Designing an antibody against an arthropod PDS5 protein

The binder, an antibody Fv, covers a mostly helical surface of the arthropod sister chromatid cohesion protein PDS5 homolog A-A-like, where aromatic and aliphatic side chains lie among charged ones. All structures and outcomes here are computed predictions, with no experiment behind them.

Target sequence: MGRGDNLTILYPSGCREITEDLSPDELIRRLKTLAHTLQSMGQDDEAYKEYIPLAMHIADEFFLSYSSRDVQLLIACCIADVLRVYAPDAPYKDPQQVKNLFLFLIRQLGGLKDPKDPAFKRYFYLLENLAYVKSFNMCFELEDSQEMCRHPRALHSGGARHL

Starting binder: VH: EVQLVESGGGLVQPDGSLRLSCAVSGYNSGLVIIYNWIRQTPGKGLEWVASVLLDISKAYNPSVKGRITISRDGSKNTFYLQMNSLRAEDTAVYYCAKWVTGLGAIKIAVWGQGTLVTVSS VL: DIQLTQSPSSLSASVGDRVTITCRASKSVSFFGTSKLNWYQQKPGRAPKLLIYAASKLQSGVPSRFSGSGSGTDFTLTISSLQPEDFATYYCQQNDAPPYTFGQGTKVEIK

Backbone model:
């Protein structure tokens, strides 16, 4: 397990390396494969521990701030799968990073406002994973995190008390 | 054990209005839940009418757009179907249904017993 | 819109027979390797009951003689040994994209 997320990043079988120098199209292709693979993972006792460096890598600001909406959504889906697999624990320990990740994920849920969006089912998948991990490990690690998890501002910019 | 009970059906004149209610009892918390209205014409198939997710994401069958509104009162475990400008083709048994979803699948689907809406001239 | 077409529209079979019902989607209903295709049983005067979800996963409490298979656009419900209580109409349904749609139904009659 070690302290190193920077020596070697291990990828699941069938997944290619995610790097900053990829074209947007190639990045999307590789992220789709990674998202599909992470979706199939359960909470096996040892397998997910090998991917902590990958979990830290895909949460890098480069990817969270990527200009492409499709890249951001795929990154969000991957992060949500990581959170599901690691629950009730989490690989992300820094409180500021955890807050920033939740805000990033909540912003992505804005796509649920339009059921006709071609990406709607990816936004819905993101919601399903976040609901699974609304357990105490993410919600209790942030100040007011339970309220934030229940009232995603991106979904309710005009709504009052629905949530 | 989850149960759904529809109410509010009945006979209504063309161009009239009717509000259906679905009371939900029993609960599976912590999962993504979609509340639905699905109708069935006597002797014909099933047609999805409307869904609500998180009180803010609503979807409608194009066949009913503009005349029908789904809503939910989260504090009362009840959701509604407001039907306006009713037509003969809206005559059907209306079911409320709760879908509990996870990882892309409907893991639980619970239906009420249905309420008949008859639109007659 | 995703249209679902079932075949046959009706059938008659004897107790103990193997029954196969097909459902074809006009577009793939797969997302991240999950087929969002479900099967319901409806008896006269009753609400539909979920039998199979995600194409092949058996709902709790449903007898093991029911099974589902398929992926992409082609799906099958199988009853391995038909029982008298299996007289019903069977519907496939997709939950991949709104408008969520149902097949037209297959009526199974016991001889």
């Amino acid at each position: 397990m070690g302290r190193g997320d920077n020596l070697t990043i291990l990828y699941p079988s069938g997944c290619r390396e995610i790097t900053e120098d990829l074209s947007p199209d190639e990045l999307i292709r590789r992220l789709k494969t990674l998202a599909h693979t992470l979706q199939s993972m359960g909470q096996d006792d040892e397998a997910y521990k090998e991917y902590i460096p990958l979990a830290m890598h895909i949460a890098d600001e480069f990817f969270l701030s990527y200009s492409s909406r499709d890249v951001q959504l795929l990154i969000a889906c991957c992060i949500a799968d990581v959170l599901r697999v690691y629950a009730p624990d989490a690989p992300y320990k820094d409180p500021q990073q955890v807050k920033n990740l939740f805000l990033f994920l909540i912003r992505q849920l804005g796509g649920l406002k339009d059921p006709k969006d071609p990406a709607f089912k990816r936004y819905f998948y993101l919601l399903e994973n976040l609901a699974y991990v609304k357990s105490f490990n993410m919600c209790f690690e942030l100040e007011d995190s339970q309220e934030m998890c229940r009232h995603p501002r991106a979904l309710h910019s005009g709504g009052a008390r629905h949530l | 054990e989850v149960q759904l009970v529809e109410s509010g059906g009945g006979l209504v004149q063309p161009d009239g209005s009717l509000r259906l209610s679905c009371a939900v009892s029993g609960y599976n918390s912590g999962l993504v839940i979609i509340y639905n209205w699905i109708r069935q014409t006597p002797g014909k198939g099933l047609e999805w009418v409307a869904s609500v997710l998180l009180d803010i994401s609503k979807a409608y069958n194009p066949s009913v757009k503009g005349r029908i509104t789904i809503s939910r009162d989260g504090s009362k475990n009840t959701f509604y179907l407001q039907m306006n400008s009713l037509r003969a083709e809206d005559t059907a048994v209306y079911y409320c249904a709760k879908w509990v979803t996870g990882l892309g699948a409907i893991k639980i689907a619970v239906w009420g017993q249905g309420t008949l809406v008859t639109v007659s001239s | 819109d995703i249209q679902l077409t079932q075949s046959p529209s009706s059938l008659s079979a004897s107790v103990g027979d193997r029954v196969t019902i097909t459902c074809r989607a006009s577009k793939s209903v797969s997302f991240f390797g999950t087929s969002k295709l479900n099967w319901y049983q409806q008896k006269p005067g009753r609400a539909p009951k979920l039998l199979i979800y995600a194409a092949s996963k058996l709902q709790s409490g449903v007898p093991s003689r029911f099974s589902g298979s398929g992926s992409g656009t082609d799906f099958t419900l199988t009853i391995s040994s038909l029982q008298p209580e299996d007289f019903a109409t069977y519907y496939c349904q997709q939950n991949d994209a709104p408008p969520y749609t149902f097949g037209q139904g297959t009526k199974v009659e016991i001889k």

The prefixes H: and L: mark the binder's heavy and light chains, and unprefixed residues belong to the target. Numbering is sequential along each chain. Each mutant is built on and compared with the current lead, initially the starting binder.

1. Problem: What does H:G102D do in CDR-H3? Solution: It is predicted to be damaging. The glycine backbone hydrogen-bonds to E128, whereas the mutant has no reliable placement on the target. A carboxylate so close to E128 plausibly repels it.

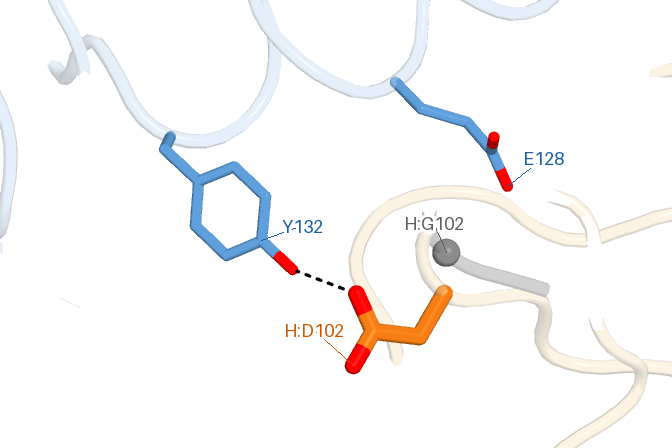
H:G102D near E128 and Y132, with the old side chain gray, the new one orange and target residues blue. In every panel, a dashed line is a polar contact in that particular model; only those that persist from model to model count as bonds in the text.

2. Problem: How does H:V32A + H:L54Q + L:D96E fare? Solution: The prediction is that it is damaging. In the current lead, H:V32 rests against F124, L127 and E128, L:D96 forms a salt bridge with K121, and H:L54 has no stable partner. The mutant's pose is uncertain. Lost nonpolar packing may matter, but no swap is tested alone.

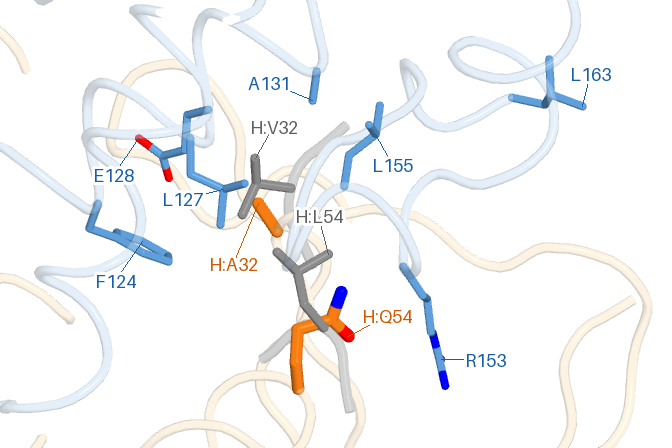
H:V32A + H:L54Q with F124, L127 and E128.

3. Problem: What follows from H:V32F + H:D55H? Solution: The pair is predicted to be damaging. H:D55 has no lasting contact to lose, but H:V32 sits against F124, L127 and E128, and the mutant cannot be placed with confidence. A ring may crowd the valine's site, although the histidine could also be responsible.

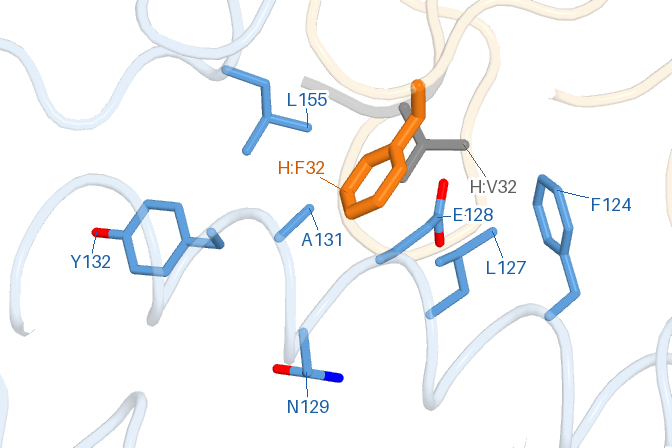
H:V32F beside F124, L127 and E128.

4. Problem: What about H:D55E in CDR-H2? Solution: This swap is predicted to be advantageous and enters the current lead. Neither acid holds a steady contact, so local chemistry does not explain the gain. The binder shifts, however, and H:S57 gains packing against L112.

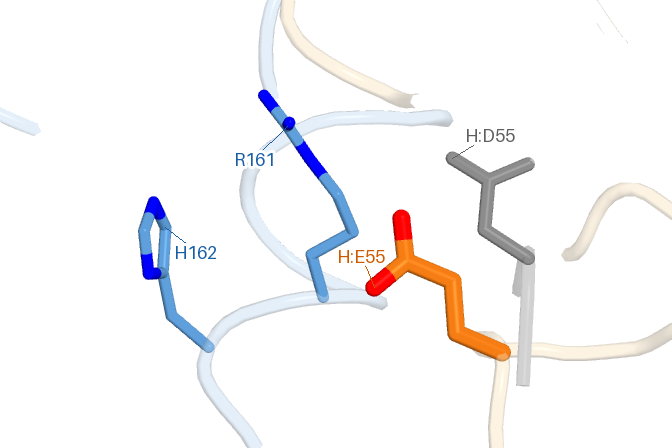
H:D55E with R161 and H162.

5. Problem: How does H:L31D + H:E55Y + H:G104Y compare? Solution: It is predicted to be severely damaging. Of the original residues, only H:G104 engages the target steadily, through a backbone hydrogen bond to E128. No dependable pose emerges for the mutant, leaving the cause unresolved.

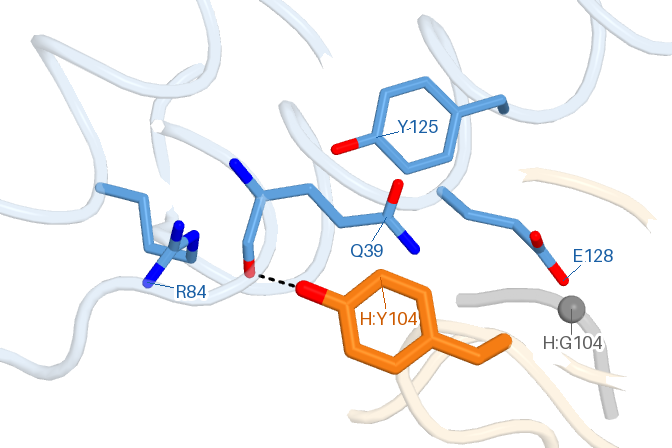
H:G104Y among Q39, R84, Y125 and E128.

6. Problem: What is the effect of H:S29F + L:P98Y? Solution: The pair is predicted to be advantageous, and both swaps carry forward. In CDR-H1, phenylalanine grazes N137 where serine had no regular partner. In CDR-L3, tyrosine lies against P115 and F120, while proline only brushed P115. Added ring packing may help, but the pose also moves and neither swap is isolated here.

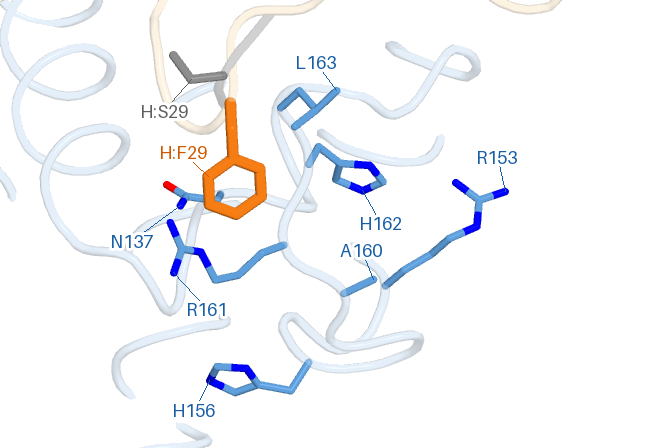
H:S29F with N137, R153 and H156.

7. Problem: What happens with H:G104L + L:F32Y + L:N95W? Solution: Predicted to be advantageous, this mutant becomes the current lead. H:L104 keeps the backbone bond to E128 and adds packing against Y125. L:Y32 still meets Q39 and Y125, gains H36 and hydrogen-bonds to R122, but lacks the phenylalanine's backbone bond to Q39. L:W95 reaches F124, which asparagine did not. The binder shifts and L:F31 loses Y125. Better burial of the target's aromatic rings may explain the joint gain.

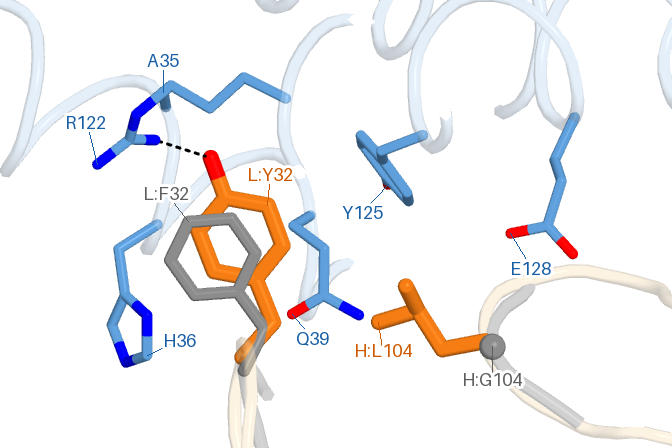
L:F32Y + H:G104L with H36, Q39, R122, Y125 and E128.

8. Problem: How does H:I33S + H:A105R + L:Y32M + L:T34V perform? Solution: The set is predicted to be advantageous, and all four swaps are kept. In a shifted pose, L:M32 nestles against A35 and Q39, giving up the tyrosine's contacts with H36, R122 and Y125. H:R105 skims E128, as alanine did, and both it and L:V34 now brush Q39. Neither H:I33 nor H:S33 engages the target steadily. These contacts offer no clear reason for the gain.

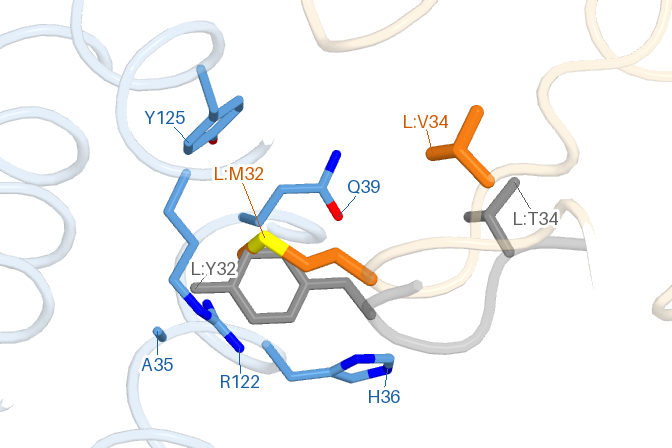
L:Y32M + L:T34V near A35, H36 and Q39.

9. Problem: What does H:L54W + L:M32Y bring? Solution: It is predicted to be damaging. H:L54 by now leans on L127, and tryptophan does the same. L:Y32 recovers H36, Y125 and the hydrogen bond to R122 but loses A35. Together with mutant 8, this suggests that methionine suits the site better, though the tryptophan could account for the setback.

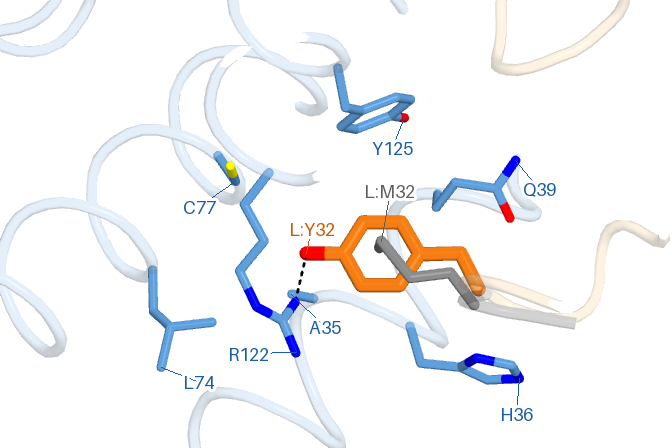
L:M32Y with A35, H36, Q39, R122 and Y125.

10. Problem: What comes of H:K58R + H:A59K + H:L103Y? Solution: The combination is predicted to be highly damaging. In the current lead, H:A59 sits against P115, H:K58 grazes it, and H:L103 lies along R84 while its backbone bonds to E128. The mutant has no trustworthy pose. Larger side chains may not fit these sites, but their effects cannot be separated.

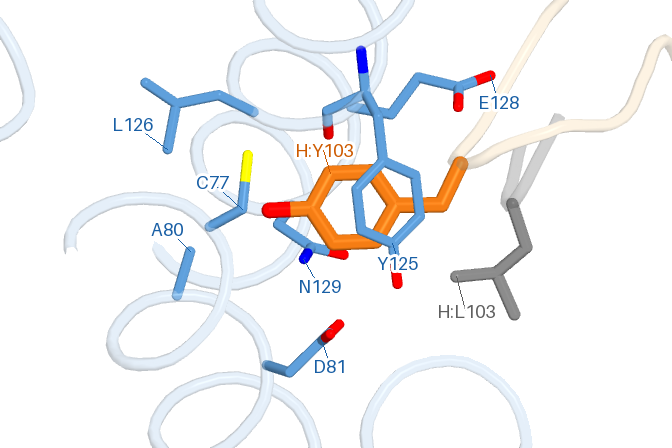
H:L103Y laid onto the earlier design's pose, near D81, Y125, E128 and N129.

11. Problem: How does H:S57A + H:R105E + L:F31I + L:G33L turn out? Solution: These swaps are predicted to be severely damaging. Alanine lacks the hydroxyl that H:S57 offers to the L112 backbone, and isoleucine replaces a ring packed against K121 and R122. H:R105E puts an acid near E128, and L:G33L adds bulk near H36. Any of these could contribute, and the mutant's placement is too uncertain to tell.

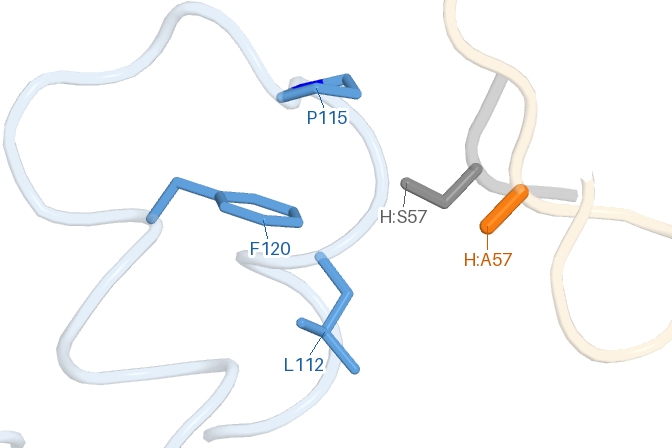
H:S57A laid onto the earlier design's pose, with L112, P115 and F120.

12. Problem: What does H:F29L do alone? Solution: The swap is predicted to be damaging. In the current lead, H:F29 has settled against L155, whereas leucine finds no stable partner. The pose moves, and new packing between H:L53 and L112 does not make up the difference. Since both side chains are nonpolar, the ring's reach or shape probably matters.

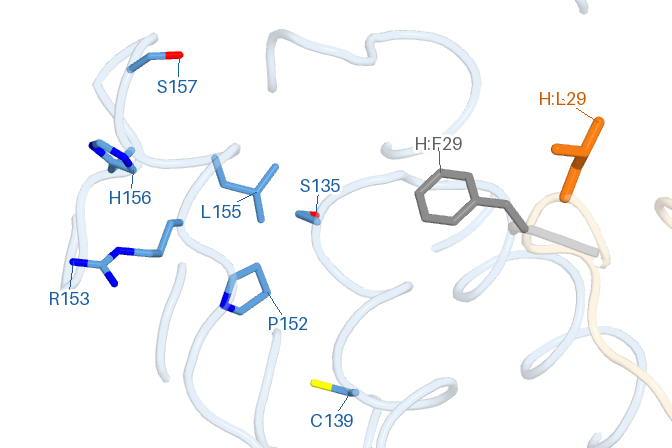
H:F29L near S135, R153 and L155.

13. Problem: What results from H:E55D + L:Y98P? Solution: The pair is predicted to be tolerated, with essentially no change, and the current lead stays. Neither acid contacts the target steadily, and proline trades the tyrosine's packing on P115 and F120 for a light touch on P115. Both swaps undo changes from earlier gains, so those changes may matter little in this setting, or the two effects may offset each other.

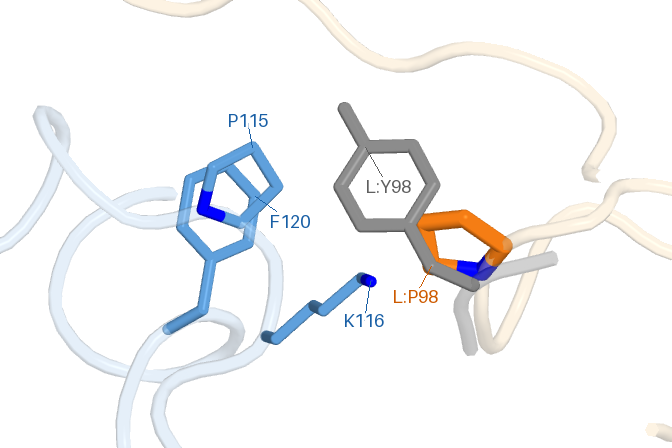
L:Y98P with P115, K116 and F120.

14. Problem: How does H:I34Q + H:L104E + H:R105S + L:D96S fare? Solution: It is predicted to be strongly damaging. Polar side chains replace H:I34 against F124 and H:L104 against Y125. The serines remove the acid that pairs with K121 and the arginine that skims Q39 and E128. No reliable pose remains. Lost packing, the lost salt bridge and repulsion from E128 are all plausible causes.

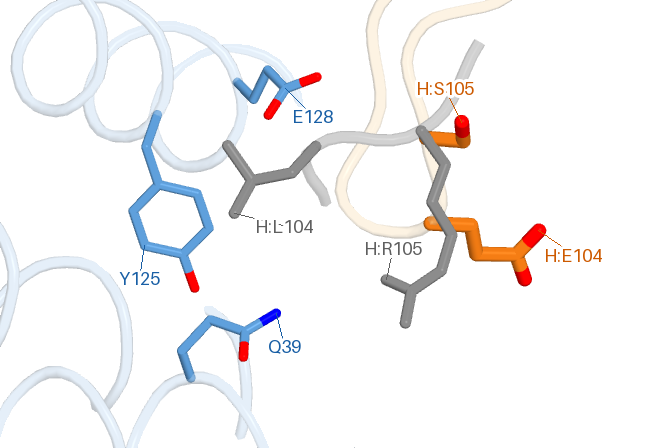
H:L104E + H:R105S laid onto the earlier design's pose, with Q39, Y125 and E128.

15. Problem: What about H:Y27F + H:G102K + L:V34F + L:Y98K? Solution: This mutant is predicted to be highly damaging. H:K102 keeps the backbone bond to E128, L:F34 brushes Q39 as valine did, and L:K98 only grazes the tyrosine's partners P115 and F120. H:F27 newly meets D144, and backbone hydrogen bonds appear from L:M32 to H36 and from L:D96 to K121. The contacts do not explain so large a loss.

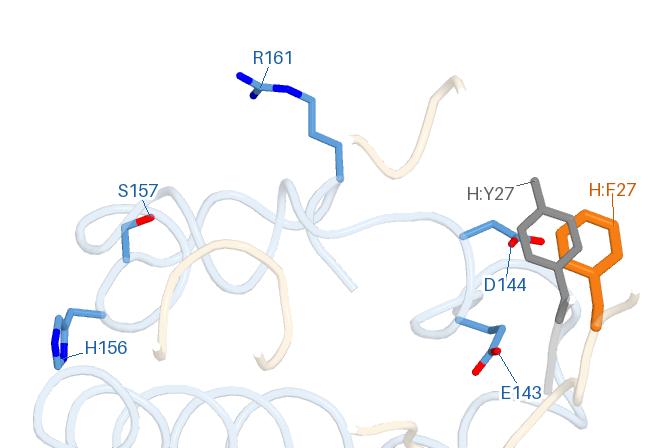
H:Y27F with E143, D144 and H156.

16. Problem: What is the effect of H:I34F + H:L54E + H:G102Y + L:K36Y? Solution: The set is predicted to be severely damaging. In the current lead, H:I34 and H:L54 cover F124 and L127, the H:G102 backbone bonds to E128, and L:K36 just reaches K121. The mutant cannot be positioned reliably. Crowding by the new rings, or a charge beside nonpolar L127, may be responsible.

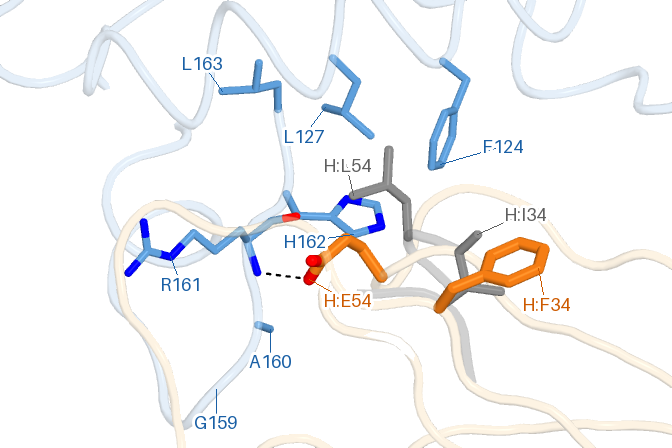
H:L54E + H:I34F with F124 and L127.

The best design overall is mutant 8, predicted to be far better than the start. It carries H:S29F + H:I33S + H:D55E + H:G104L + H:A105R + L:F32M + L:T34V + L:N95W + L:P98Y.

Final binder: VH: EVQLVESGGGLVQPDGSLRLSCAVSGYNFGLVSIYNWIRQTPGKGLEWVASVLLEISKAYNPSVKGRITISRDGSKNTFYLQMNSLRAEDTAVYYCAKWVTGLLRIKIAVWGQGTLVTVSS VL: DIQLTQSPSSLSASVGDRVTITCRASKSVSFMGVSKLNWYQQKPGRAPKLLIYAASKLQSGVPSRFSGSGSGTDFTLTISSLQPEDFATYYCQQWDAYPYTFGQGTKVEIK

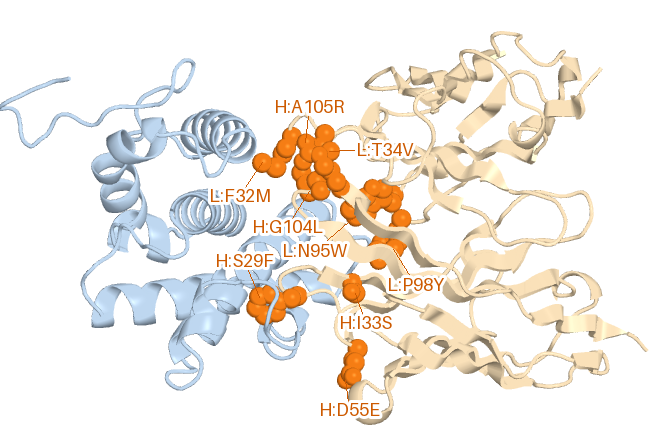
The whole final complex, with the target pale blue, the binder pale orange and side chains that differ from the start as orange spheres.

Against this target, the predictions favor nonpolar cover over F124, Y125 and L127, supplied by aliphatic H:V32, H:I34, H:L53, H:L54 and H:L104 and aromatic L:W95. Beside that patch, E128 takes hydrogen bonds from H:T101 and the backbone of H:G102 through H:L104, while H:L103 lies against R84.

Around this core, the favored design places rings at H:F29 for L155 and at L:F31 for K121 and R122. It has a hydroxyl at H:S57 for the L112 backbone, small H:A59 against P115, flexible L:M32 against A35 and Q39, and acidic L:D96 opposite K121. The ring of L:Y98 appears dispensable.

The clearest things to avoid are aspartate in place of H:G102 and leucine in place of H:F29, each tested alone. More tentatively, since the evidence comes from combined swaps, the predictions disfavor other acids near E128, large replacements for H:G102, resizing H:V32, and polar side chains over the nonpolar patch.